Interviewer: This site on a Bacillota SAM-dependent methyltransferase mixes greasy side chains with charged ones, across helices and a loop. How does a 63-residue minibinder cover the first kind while accommodating the second?

Target: MKEFRLSPRLYAIARAAESGRHIVDVGTDHGYIPVWLALRGQTERITATDIRPGPLERAMRSAEAHGVESRIRFVLCDGLSYDGASAADSVIIAGMGGETIISILAGAPWTKSGTRLILQPQTRQDELCVWLAGEGYPLDGAVLAEDAGRLYAIISAHGDGVSRRPVFIEDVLAENRDPLLPCWLDARIAVLQKAAGGLALARSGTDGLWVGGRLQRLQSIREGI

Starting binder: SEVERAVREALAEFERIAAEHPQFQEMAEWLRREASDPNADPEEVLFVIIVNLRSPKVQKAAQ

Co-folded model of the target and the binder:
């Protein structure tokens, strides 16, 4: 393989997705994951999408620079709203807020028929996990990537359309005895503590009740380590 | 308790939407079962209901 290096975050995402035969990278930005997959030569079909022309143009230039532009289909579209998207067996949605990931998947119900998902939420990770469980996207795994002093969670899931009780990222990491779990918990607790202090939680709103419950649960898990 | 009242109110809101939108009735039944589970943590149940109320499909239907 010619030398082409992904950041630790992007590498973890690419490795989680690499066994897919027909892979779509939603919101590909610079196209680095599609280029990496194309250079490996083991993925049958690679699609790179972005909602904005600028990022997609950068992805095209990245593919041209590495001689793989003919291996990648580039699509300007919102999420998975393009012809033939349902042929994908694996969908990458990374570097986005949990609410955006939810919106993309809600618009693509065909993903509930066995499609593999590689998800990297930047925010609202707990809300995403709840939504996935209720809509029938069971979690298959989670890994942590440390990149430039930050931890990123890469979630593997698939769609079967069967509602179930949520499994959260820390549950998967604990089951796997991930050595970075304490760092993940400390970071999550800090985020939730700030949200509790700065949100209308002081007003005793509904959000305050469930954010407080999440915080207490994470603190309990951390204390038991 | 305040959490249990919030669960009942959130579930009632989801059920009201589902009454007008049959595609949500299966989800409403599932949420009702979760809210009735004596082993379930009421704060977690509340979180589950609120996330589903705020989902894109439900919010669009409630518009």
């Amino acid at each position: 393989m010619k030398e082409f290096r992904l950041s630790p975050r992007l590498y973890a995402i690419a490795r989680a997705a690499e066994s897919g035969r027909h892979i779509v990278d939603v919101g590909t930005d610079h196209g680095y994951i599609p280029v990496w997959l194309a250079l490996r030569g083991q993925t049958e079909r690679i699609t790179a999408t972005d909602i904005r022309p600028g990022p997609l143009e950068r992805a095209m230039r990245s593919a041209e620079a590495h001689g793989v532009e003919s291996r990648i289909r580039f699509v300007l579209c919102d999420g998975l709203s393009y012809d033939g998207a349902s042929a994908a067996d694996s969908v990458i949605i990374a570097g986005m807020g949990g609410e955006t990931i939810i919106s993309i998947l809600a618009g693509a119900p065909w993903t509930k028929s066995g499609t593999r998902l590689i998800l990297q939420p930047q925010t609202r990770q707990d809300e995403l996990c709840v939504w996935l469980a209720g809509e029938g996207y069971p979690l298959d795994g989670a890994v942590l990537a440390e990149d430039a002093g930050r931890l990123y969670a890469i979630i593997s899931a698939h769609g079967d359309g069967v509602s179930r009780r949520p499994v959260f990222i820390e549950d998967v990491l604990a089951e796997n005895r991930d050595p970075l779990l304490p760092c993940w918990l400390d970071a999550r607790i800090a985020v939730l503590q700030k949200a509790a202090g700065g949100l209308a939680l002081a007003r005793s709103g509904t959000d305050g009740l469930w954010v407080g419950g999440r915080l207490q649960r994470l603190q309990s898990i951390r204390e038991g380590i | 308790s305040e959490v249990e009242r919030a669960v009942r109110e959130a579930l009632a809101e989801f059920e009201r939407i589902a009454a007008e939108h049959p595609q949500f009735q299966e989800m409403a039944e599932w949420l009702r079962r979760e809210a009735s589970d004596p082993n379930a943590d009421p704060e977690e149940v509340l979180f589950v209901i609120i996330v589903n109320l705020r989902s894109p499909k439900v919010q669009k239907a409630a518009q």

Designer: Its third helix lies against target residues Val130, Trp131 and Trp210, with salt bridges around the edges. Residues numbered above 100 are always the target's. Every structure and outcome here is a model's prediction, plausible but unverified by experiment.

Interviewer: Phe47, on helix 3, touches Asp126, Glu127, Val130, Phe168, Trp210 and Arg214. How would binding shift with F47M?

Designer: It would probably strengthen greatly, making this the working design. Met47 keeps all those neighbors except Phe168. Glu43 gains Trp210 and a hydrogen bond to the Gly213 backbone, and Pro56 reaches Ala106. A flexible chain may fit this partly polar pocket better than a rigid ring.

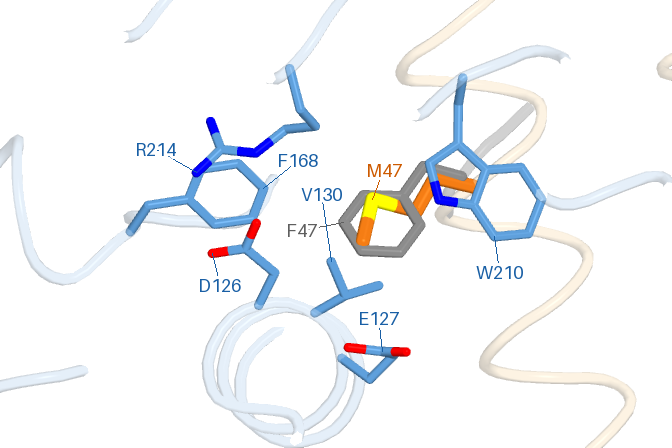
F47M beside Val130, Phe168 and Trp210, with the old side chain gray, the new one orange and target residues blue. Dashes in these pictures mark polar contacts in a single prediction; a bond that most other predictions lack is treated as absent in the text.

Interviewer: Trp30, on helix 2, rests against Gly134, Ser163 and Arg164. Does W30F reduce affinity?

Designer: Yes, sharply, by prediction. Phe30 keeps the two loop residues but loses Gly134, so the smaller ring may cover less surface.

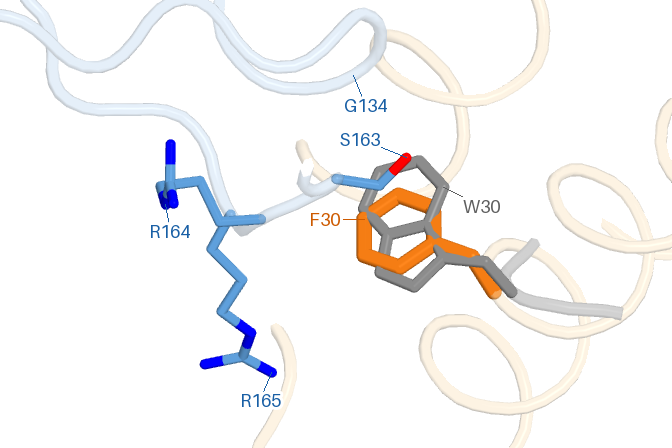
W30F beside Gly134, Ser163 and Arg164.

Interviewer: Val3, on helix 1, touches Leu209, and Asp37, in a loop, pairs with Arg165. How would you classify V3A with D37S?

Designer: As strongly affinity-reducing in the model. Both new residues only graze their partners, and Glu43 and Leu46 lose Trp210, though Met47 gains Phe168. Lost packing, the lost salt bridge or both could be responsible.

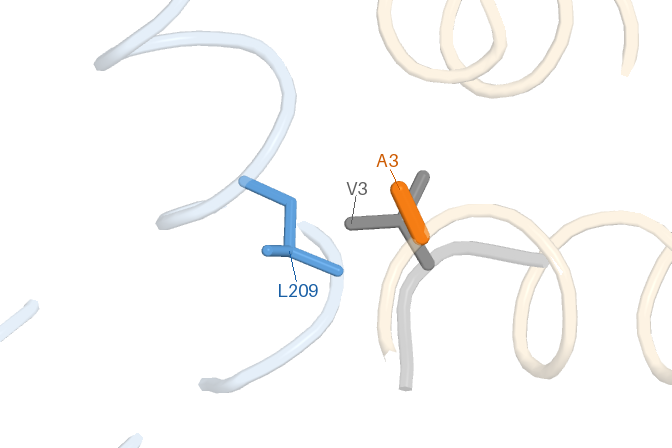
V3A beside Leu209.

Interviewer: Explain what W30F does together with E43Q, which replaces the glutamate contacting Trp210 and Gly213.

Designer: The pair is predicted to impair binding. The binder sits differently, with Phe30 against Lys194, Gly198 and Leu201, and Gln43 against Gln122. W30F alone causes no such move, so Glu43 may help position the binder.

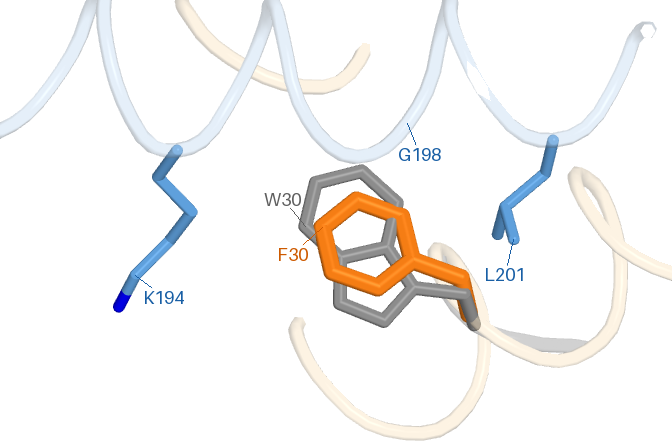
W30F near Lys194, Gly198 and Leu201, with the old binder laid onto the new pose.

Interviewer: Glu34, on helix 2, pairs with Arg165, and Met47 fills the pocket by Trp210. What do you expect from E34R with M47A?

Designer: Binding is likely far weaker than the working design's. The model cannot place this variant reliably. Arginine could repel Arg165 and alanine could leave a cavity, but their effects can't be separated.

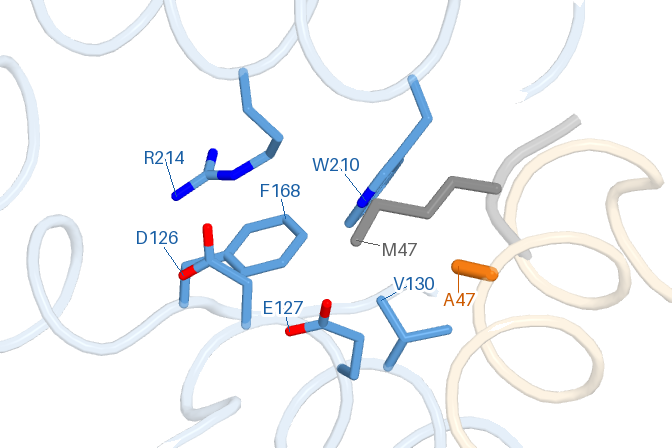
M47A with Val130, Trp210 and Arg214.

Interviewer: Glu2, on helix 1, leans on Leu209. How would binding respond to E2K?

Designer: It would likely weaken greatly, and no convincing placement emerges. That one contact doesn't explain it, though reversing the charge may be unfavorable near an arginine-rich surface.

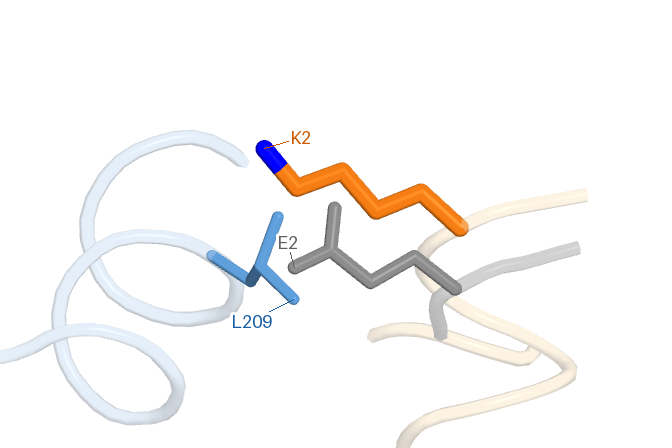
E2K with Leu209.

Interviewer: On helix 3, Leu46 and Ile50 both touch Thr206 and Trp210, and Leu46 also meets Leu209. Do L46Y and I50T together lower affinity?

Designer: Yes, the predicted drop is large. Again the binder's position is uncertain. Tyrosine may crowd this patch, or threonine may be too small and polar for it.

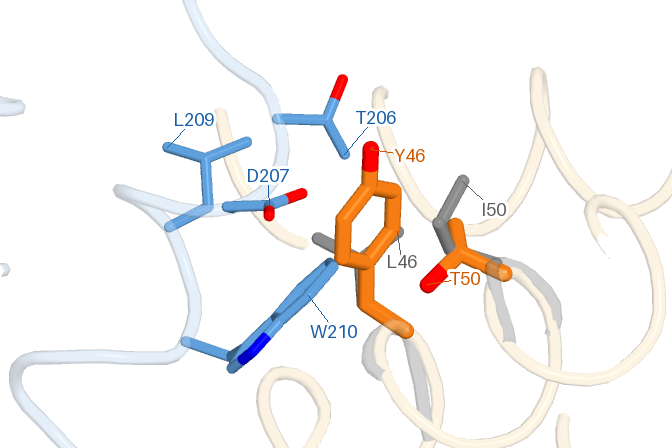
L46Y and I50T near Thr206, Leu209 and Trp210, with the variant laid onto the earlier design's pose.

Interviewer: Where would you class W30F combined with D41V? Trp30 still touches Gly134, Ser163 and Arg164, while Asp41, in a loop, has no lasting target contact.

Designer: As affinity-enhancing, by prediction, and both swaps enter the working design. Phe30 again loses Gly134, and Val41 stays clear of the target. Met47 gains Phe168, while Glu43 trades its Trp210 contact and hydrogen bond for packing against Gly213. Since W30F alone fares badly, D41V appears to make the difference, perhaps through loop shape. The contacts don't show how.

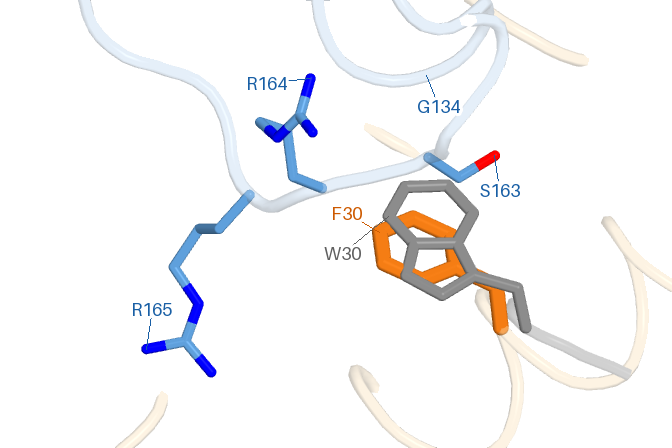
W30F beside Gly134, Ser163 and Arg164.

Interviewer: Asp37 pairs with Arg165, and Pro56, on helix 4, sits against Ile102 and Ala106. What do D37E and P56E do together?

Designer: They impair modelled binding. Glu37 loses the salt bridge despite keeping the charge, and Glu56 only brushes Ser103. Either loss might matter.

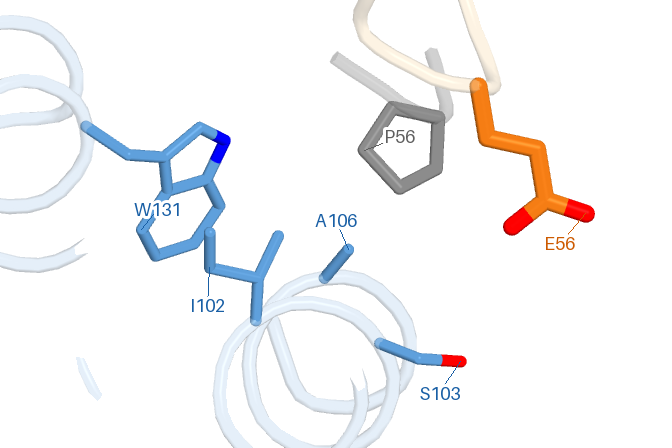
P56E beside Ile102, Ser103 and Ala106.

Interviewer: Val48, on helix 3, touches Val130 and Pro166. How should V48Y compare with the working design?

Designer: It is likely comparable, so valine stays. Tyr48 keeps both contacts and adds Arg165, while Phe30 loses Ser163. There seems to be room for a ring, without net benefit.

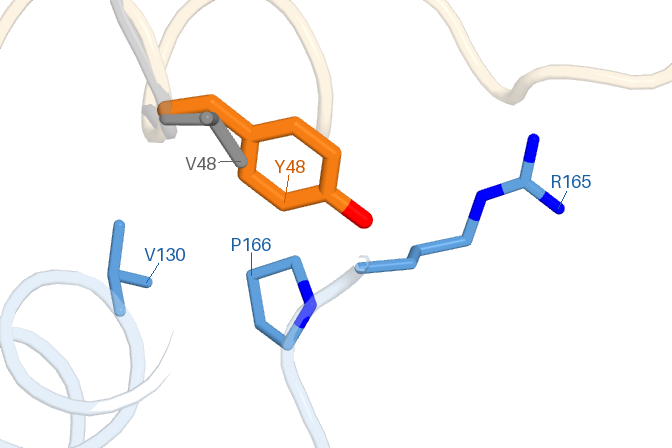
V48Y beside Val130, Arg165 and Pro166.

Interviewer: Met27, on helix 2, touches Gly134. How would binding shift with M27K plus V48A, at that Val130 and Pro166 contact?

Designer: It would probably weaken. Lys27 gains a salt bridge with Glu135 and a hydrogen bond to the Gly134 backbone, and Glu44 meets Phe168. But Ala48 scarcely reaches Val130, Met47 loses Glu127 and Pro56 loses Ile102. The polar gains may not repay the lost packing, though neither swap is isolated.

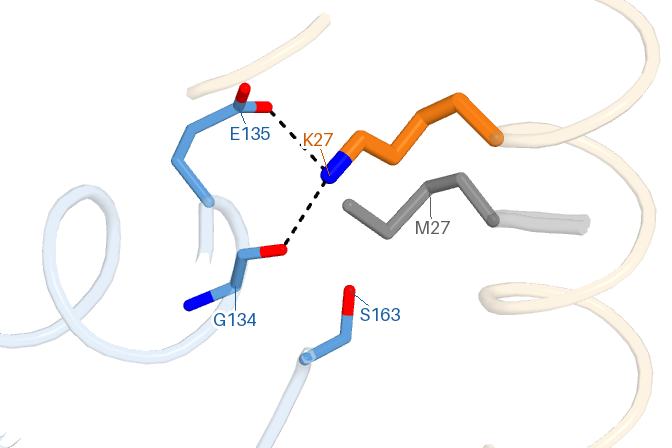
M27K beside Gly134 and Glu135.

Interviewer: Does P56E alone, replacing the proline against Ile102 and Ala106, reduce affinity?

Designer: Yes, according to the model. Glu56 again only skims Ser103. A charged chain probably suits this nonpolar spot poorly, which could account for the earlier result with D37E.

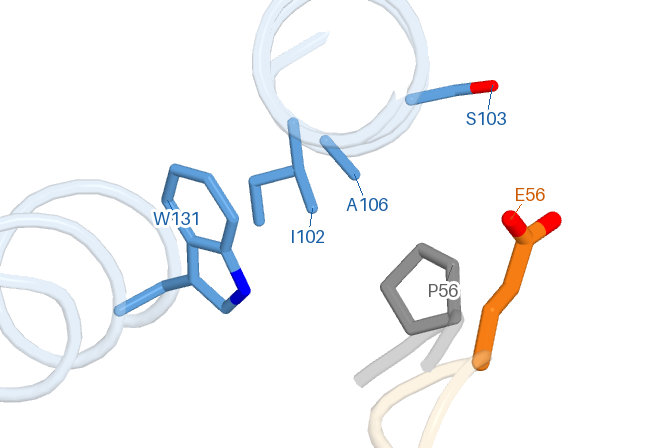
P56E beside Ile102, Ser103 and Ala106.

Interviewer: Glu44, on helix 3, has no consistent partner in the working design. How would you classify E44Y?

Designer: As strongly affinity-reducing in the predictions. Tyr44 gains Pro166 and Phe168, so the contacts don't explain the loss. Removing a negative charge near the target's arginines might contribute.

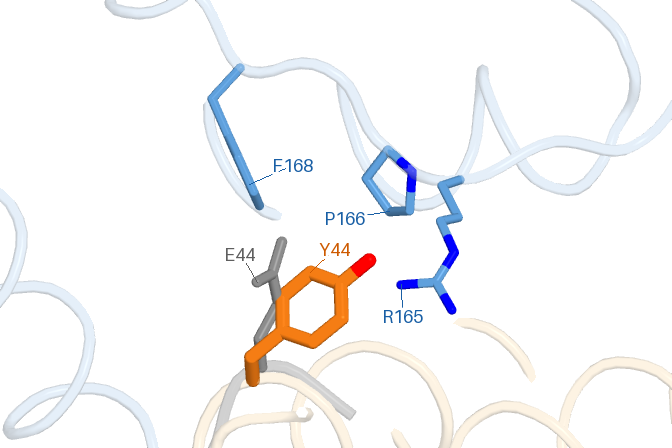
E44Y beside Pro166 and Phe168.

Interviewer: What does V48W do, in place of the valine against Val130 and Pro166?

Designer: It leaves predicted binding about the same, and isn't kept. Trp48 adds Arg165 to those contacts, while Phe30 exchanges Ser163 for Arg165. As with tyrosine, extra bulk seems merely tolerated.

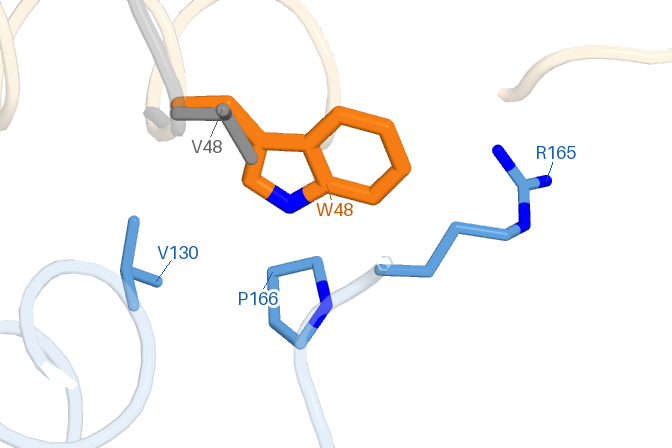
V48W beside Val130, Arg165 and Pro166.

Interviewer: Phe30 lies on Ser163 and Arg164, and Glu44 lacks a regular partner. What is the outlook for F30K with E44D?

Designer: Binding is likely much impaired. Lys30 hardly meets Ser163, and Asp44 finds no stable contact. Losing the ring and adding positive charge beside arginines is a plausible cause, but the shorter acid could contribute too.

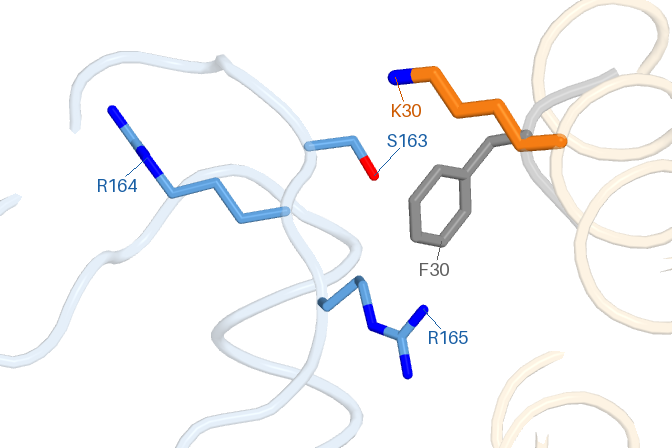
F30K beside Ser163, Arg164 and Arg165.

Interviewer: Lys57, on helix 4, pairs with Glu135 but also lies near Lys112. How would binding shift with K57Q?

Designer: It would probably strengthen, and the swap joins the working design. Gln57 gives up the salt bridge and settles against Ala106. Relieving repulsion from Lys112, along with that packing, may outweigh the lost pairing.

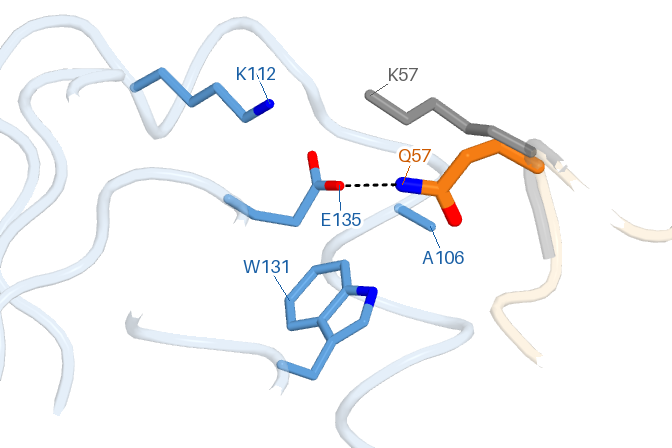
K57Q beside Ala106, Lys112 and Glu135.

Interviewer: Which design comes out best overall?

Designer: The one carrying W30F, D41V, F47M and K57Q, which is predicted to bind far better than the start.

Final binder: SEVERAVREALAEFERIAAEHPQFQEMAEFLRREASDPNAVPEEVLMVIIVNLRSPQVQKAAQ

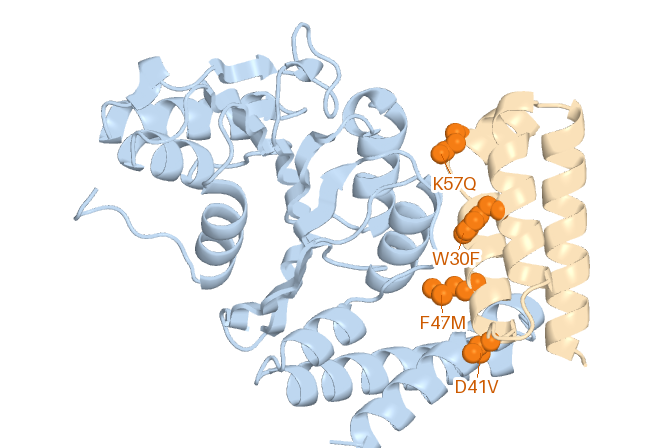
The final complex, with the target pale blue, the binder pale orange and side chains that differ from the start as orange spheres.

Interviewer: So what does this target want from a binder?

Designer: The predictions favor a nonpolar face on helix 3. Methionine suits position 47, between Val130 and Trp210, flanked by Leu46, Ile50 and Val51, though Val51 is never varied. Position 48 accepts valine or a large ring. At the edges, they favor proline at 56, neutral glutamine at 57 and an aromatic at 30, where phenylalanine does well only alongside Val41.

Charge pairs surround that core in the final model: Glu34 and Asp37 with Arg165, Glu44 with Arg217, and Arg54 with Asp207. The predictions argue against lysine at 2, tyrosine at 44 and glutamate at 56. Combined swaps suggest, less firmly, avoiding shrunken core side chains and positive charges facing the Arg164 and Arg165 loop.